Engineer: The target is a bacterial HNH endonuclease, possibly just one domain of it.

Target sequence: MKPFDCDICKQKIQIQDAIVRWHFEKEKKIIDNLQIVHNKLPCNAKGEGEYFNRQLPLNFIYKNMPEFIYYLNRFNLSKKMIKDFVHRIEKDRSYIRRYNVNKKIVKKMIILMEGLE

Starting nanobody, numbered sequentially along the chain: QVQLQESGGGLVQAGGSLRLSCAASGGTSFGYQMAWFRQAPGKAREFAAGIRSYDGITDYEDSVKGRFTISRDNAKNTMYLQMNSLKPEDTAVYYCAALDGFTSPPDRGAKDYDYWGKGTQVTVSS

Predicted starting complex, target first:
């Protein structure tokens, strides 16, 4: 189990205690401000006006990484931010072997990540 | 873009049953929080039932609890609403709604859902 640093308190989080959260801008259909935080107050406070209006458990994302990366790209999170998120979660490409359930999505993810080299 | 298509509405006598379906296409299957809303004539659209697809947690408005059952078939990317013991006050247009990810607690507010179907009419005669 690899620890991660919480984007709010800067302390280590275990994967089962973490959420990934983001802002989904409905009018422009874009995603911004992707964060990894503790799934507890104060770290998971949604911000003014509930700005962080979307979230998923990190362990669910880890099991479904290719689908999540496809989602982030579809809603225009920058390729640099997607790459940084992937590197933060996976230091190698082991997720490709684990998540080869939907080969079309995995193939799109591989092309996206290789295009960011 | 996620597209939602409802089906299964119709005319039914009080005490009867209907099963609504909502097929989702054009998006990913992970992380959806899906719900049924309904709108009776002259009233605001209101939450009826919701489900989080990743863990199956459900939520029901009090007026339908025990009579309606929400479920999802993730392989078919389809949500269902089994409606039993129908009453005339259940007459409404029923809308399927979805959002990517989830809220915590599950959100009952229509404004927080990103994707909507066109609706299906349910009419319960006395």

All structures and changes in binding here are computed, and none is confirmed by measurement.

What does G27Q in the binder's CDR1 do?

Analyst: It is predicted to be tolerated, with no real gain or loss. The glycine has no consistent contact with the target, and the glutamine design yields no reliable pose, so its contacts are unknown. The starting sequence remains the parent.

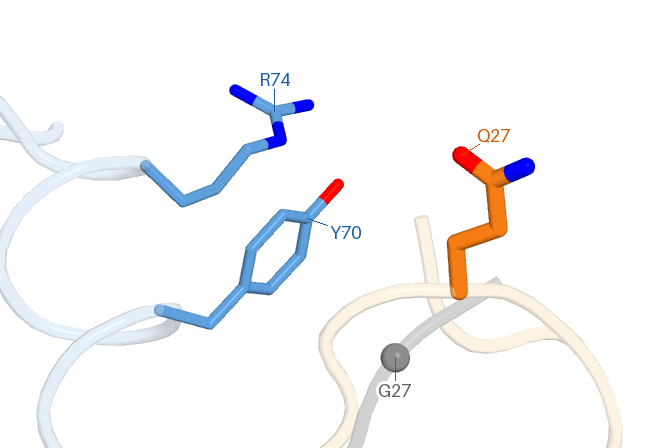
G27Q near target Y70 and R74, with the old side chain in gray, the new one in orange and target residues in blue. Dashes in these pictures mark polar contacts in a single prediction; only those that persist from model to model count as bonds in the text.

Engineer: What about D100M, in CDR3?

Analyst: This design is predicted to bind more tightly and becomes the parent. The aspartate forms a salt bridge with target R74, makes a backbone hydrogen bond to target R54 and rests against target Y71. Methionine gives up the polar bonds, keeps Y71 and reaches target W22, L56 and E67. That patch is largely hydrophobic, so a flexible nonpolar chain probably suits it better than a charge.

CDR1 contacts shift too. Binder T28 gains hydrogen bonds to target N64 and E67, while binder F30 leaves E67 and Y71.

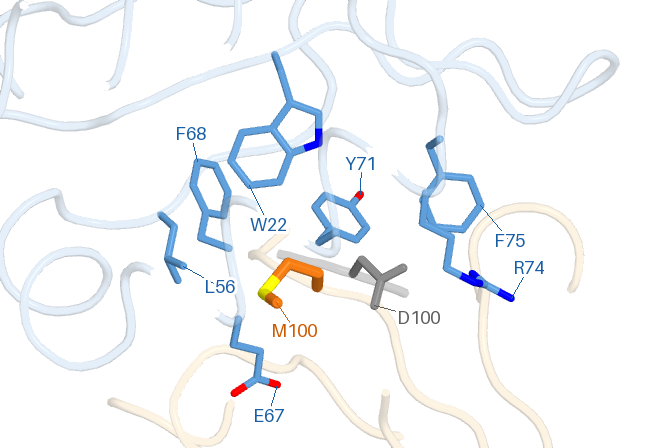
D100M among target W22, L56, E67, Y71 and R74.

Engineer: And F30I in CDR1 together with G101L in CDR3?

Analyst: The pair scores far below the parent and is dropped. Binder F30 lies against target F60 and N64, and binder G101 just grazes target W22, Q55 and L56. The new design has no dependable pose. Leucine may crowd the space that glycine leaves open, but the effects of the swaps cannot be separated.

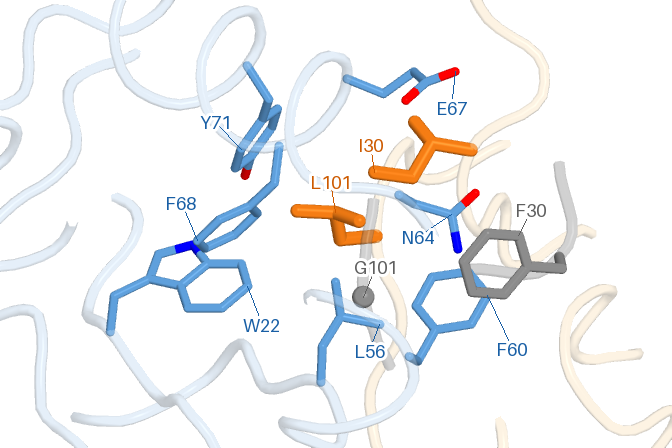
F30I and G101L with target W22, L56, F60 and N64.

Engineer: How does the binder fare with G27T?

Analyst: It scores level with the parent, which stays. Glycine only brushes target E67, whereas threonine forms a hydrogen bond to it. The bond brings no evident benefit, perhaps because it merely replaces one that water would make.

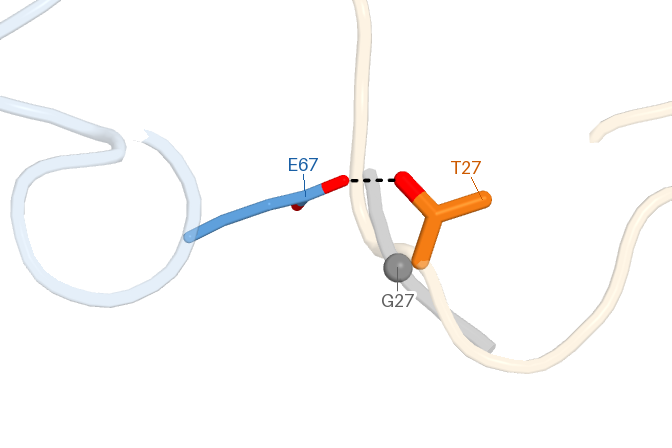
G27T beside target E67.

Engineer: What happens with T103P in CDR3?

Analyst: Predicted binding is essentially unchanged, and the swap is not kept. Threonine and proline both skim target N53 and R54. Nearby, binder S104 gains a main-chain hydrogen bond with target N53, and binder P105 meets target E50. However, target E67 loses its hydrogen bond with binder T28 and its contact with binder M100, so gains and losses may cancel.

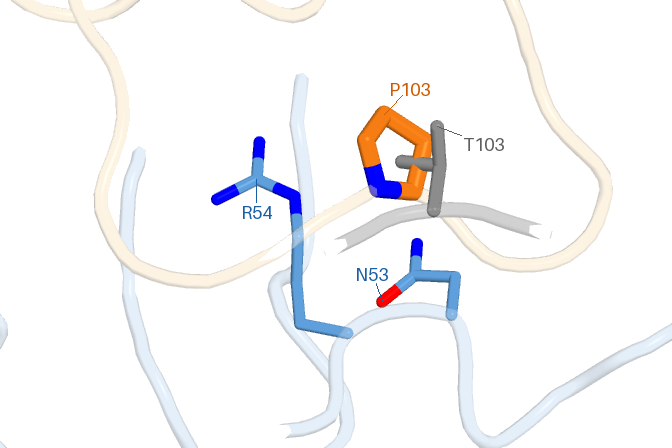
T103P next to target N53 and R54.

Engineer: What about D112F with D114K, both in CDR3?

Analyst: Together they are predicted to be severely damaging, so the parent stands. Binder D112 has a salt bridge with target K26 and a backbone hydrogen bond to target R54, while binder D114 sits against target F24 and F75. No trustworthy pose emerges after the swaps. Removing acidic groups and adding a lysine plausibly works against this basic stretch of the target, though neither swap can be blamed individually.

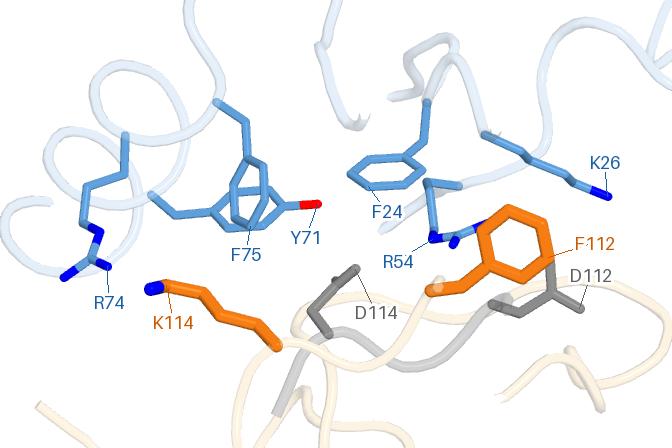
D112F and D114K with target F24, K26, R54 and F75.

Engineer: And T28N with F30E, in CDR1?

Analyst: This design is superior by the score, and both swaps carry forward. Binder T28 hydrogen-bonds to target N64 and E67. Asparagine keeps the N64 bond and the backbone bond to E67, loses the other E67 bond and adds contact with target F60. At binder position 30, glutamate still touches F60 but lacks phenylalanine's contact with N64. Binder D114 also gains a salt bridge with target K29.

An aromatic ring appears unnecessary at position 30 in this combination, but which swap supplies the gain is unresolved.

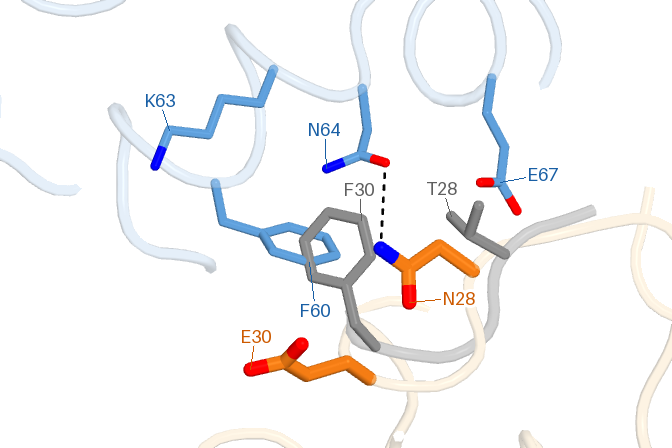
T28N and F30E near target F60, N64 and E67.

Engineer: What does F102S do in CDR3?

Analyst: It gives a better predicted binder, which takes over as the parent. Phenylalanine leans on target Q55 and L56 and forms a main-chain hydrogen bond with Q55. Serine keeps only that bond. The backbone pairing with this target strand seems to be what matters, and a small side chain may let it settle more easily. The contacts alone don't explain the gain.

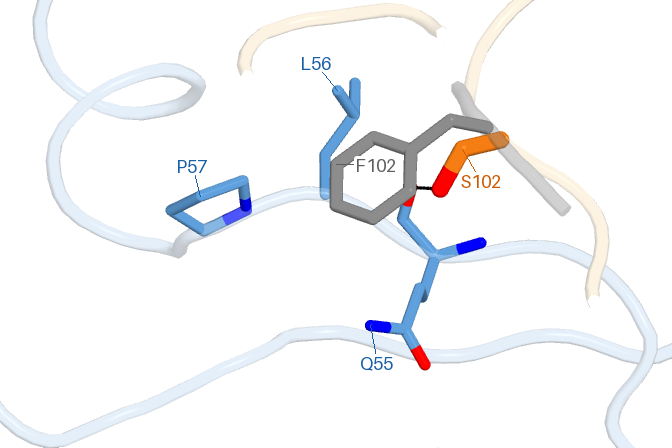
F102S alongside target Q55, L56 and P57.

Engineer: And L99G, in the same loop?

Analyst: The design is inferior by the score and is set aside. Leucine rests against target R54, while glycine holds no lasting contact. New salt bridges link binder D107 to target R54 and binder K111 to target E27, but binder N28 loses its F60 contact and backbone bond to E67 on the target. Leucine probably both covers the arginine's nonpolar stem and steadies the loop.

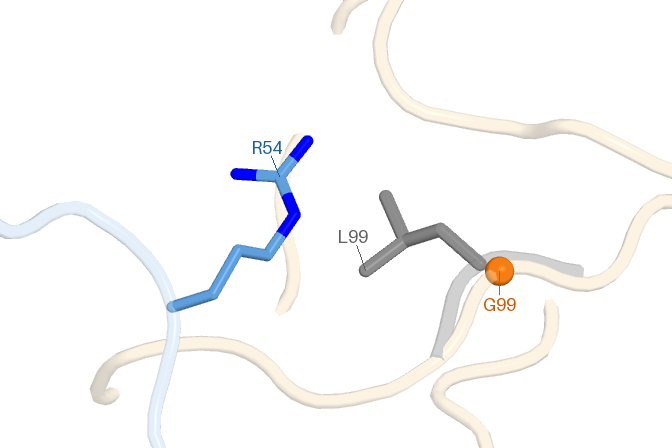
L99G beside target R54.

Engineer: What about Y54I in the binder's CDR2?

Analyst: That swap is predicted to be advantageous and joins the parent. In the outgoing parent, tyrosine contacts only target P57, whereas isoleucine nestles against target L56, P57 and F60. A compact, branched hydrocarbon seems to fit this nonpolar surface better than a long ring with a polar tip.

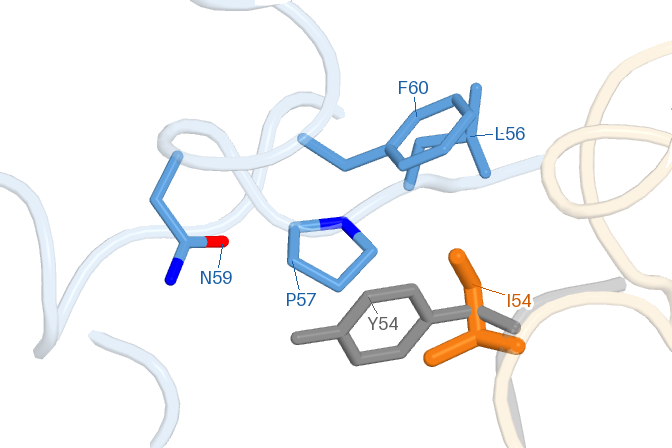
Y54I with target L56, P57 and F60.

Engineer: How does Y32R in CDR1 turn out?

Analyst: It is predicted to bind much more weakly, so the parent keeps its tyrosine. That tyrosine both lies against target E67 and hydrogen-bonds to it. Arginine forms a salt bridge with E67 instead. Elsewhere, binder I54 loses target L56, although binder M100 picks up target W22. Complementary charge is apparently no substitute for the ring and its hydroxyl, perhaps because a charged group is costly to strip of water.

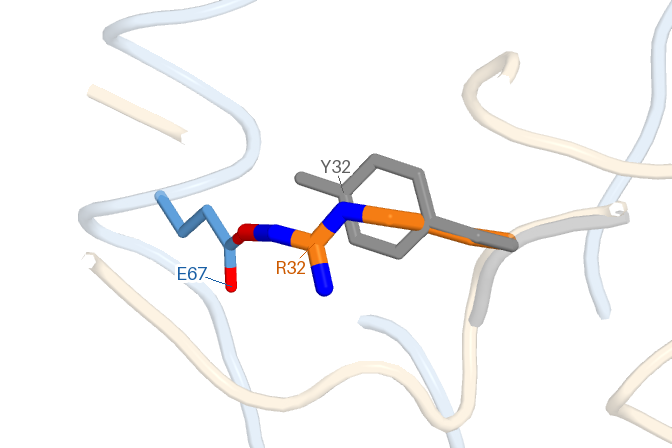
Y32R facing target E67.

Engineer: And G101N in CDR3?

Analyst: This is a far poorer predicted binder, and it goes no further. Glycine makes only glancing contact with target W22, Q55 and L56. Asparagine presses against target R54 and hydrogen-bonds to the backbone of Q55. Despite other new contacts, binder I54 loses target L56, binder M100 loses target E67, and binder D107 loses its salt bridge with target K26.

The loop may need glycine's small size or backbone freedom here. That would also fit the earlier design containing G101L.

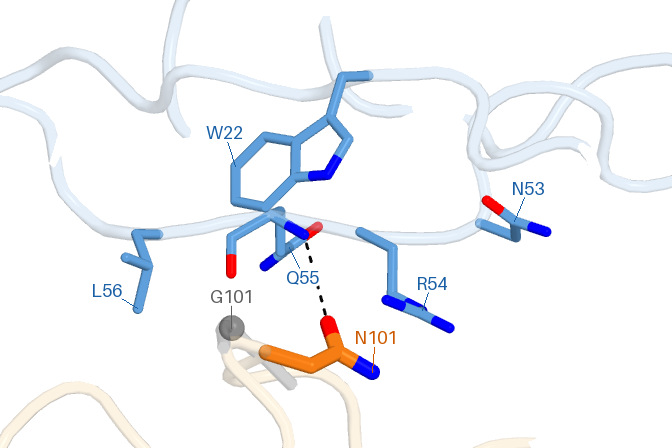
G101N among target W22, R54, Q55 and L56.

Engineer: What does Y32F do in the binder?

Analyst: It scores below the parent and is not adopted. The swap removes only the hydroxyl, yet both the hydrogen bond and the ring's contact with target E67 disappear. Binder M100 also loses target E67 and F68. The hydroxyl likely anchors the ring and helps organize the neighboring interface.

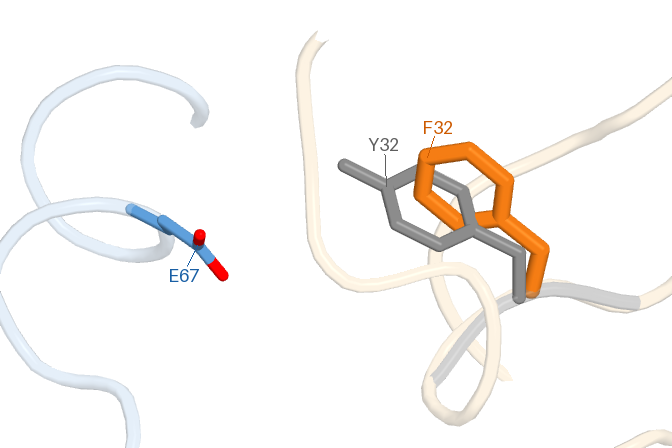
Y32F near target E67.

Engineer: What about G27P combined with Y32I, in CDR1?

Analyst: The combination is strongly inferior by the score, leaving the parent unchanged. Proline sits against target E67, which glycine only brushes, but isoleucine loses tyrosine's hold on that residue. Binder N28 also loses its hydrogen bonds to target N64 and E67, and binder Q1 loses its bond to target R74. Removing the tyrosine is a likely cause, given the other swaps there, though proline may also distort the loop.

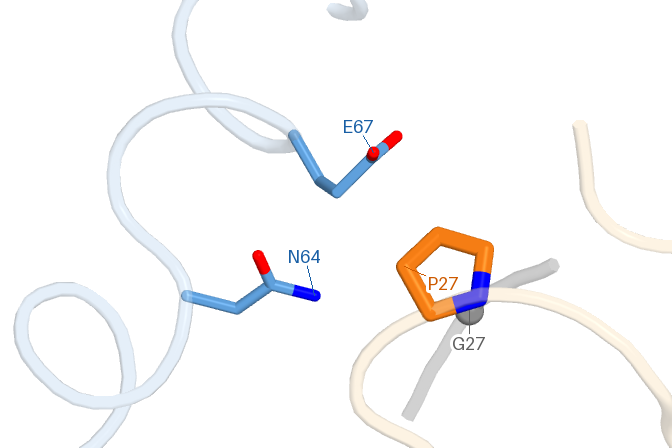
G27P with target N64 and E67.

Engineer: And N28K, also in CDR1?

Analyst: It is predicted to be tolerated, scoring about even with the parent, which is retained. Lysine lacks asparagine's contact with target F60 and its hydrogen bond to target N64, but keeps the backbone bond to target E67. This suggests that the side chain matters little here.

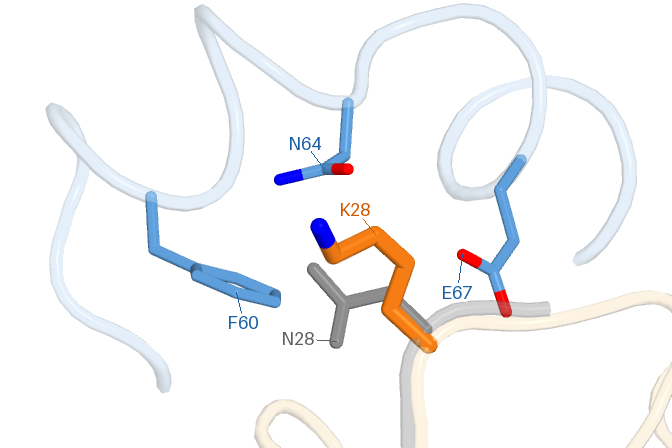
N28K near target F60, N64 and E67.

Engineer: Which design is best overall?

Analyst: The one carrying T28N, F30E, Y54I, D100M and F102S. It scores far above the start, and its interface is predicted with confidence.

Its sequence is: QVQLQESGGGLVQAGGSLRLSCAASGGNSEGYQMAWFRQAPGKAREFAAGIRSIDGITDYEDSVKGRFTISRDNAKNTMYLQMNSLKPEDTAVYYCAALMGSTSPPDRGAKDYDYWGKGTQVTVSS

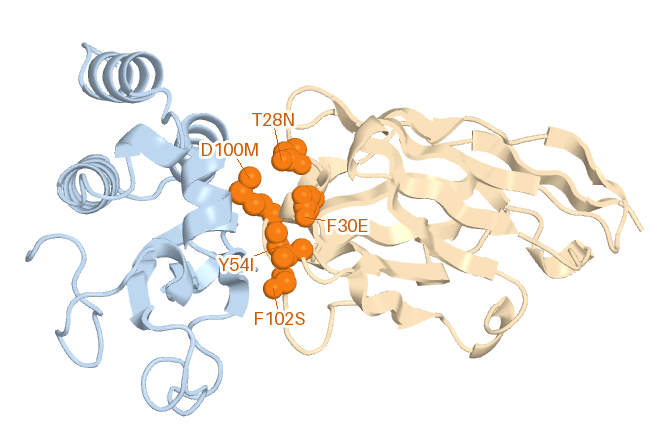
The final complex, with the target in pale blue, the binder in pale orange and side chains that differ from the start as orange spheres.

Engineer: What does this target want from a binder?

Analyst: The predictions favor nonpolar, nonaromatic side chains on its hydrophobic surface: binder M100 against target L56, F68 and Y71, and binder I54 against target L56, P57 and F60. They also favor binder L99 against target R54 and a tyrosine at binder position 32 to bond with target E67. Beside the target strand, they favor glycine at binder position 101 and a small residue such as serine at 102, whose backbone pairs with target Q55.

Acidic residues appear to suit the basic patch, where binder D107 and D112 pair with target K26 and binder D114 with target R54. Binder Q1 and Y115 add hydrogen bonds to target R74, though neither is varied here. Binder positions 27, 28 and 103 accept some change, and N28 with E30 is favored as a pair.

The predictions argue against replacing binder Y32, enlarging G101, trimming L99 to glycine, or swapping D112 and D114 together for nonacidic residues. A new hydrogen bond or salt bridge does not by itself make a better predicted binder, especially when neighboring contacts are lost.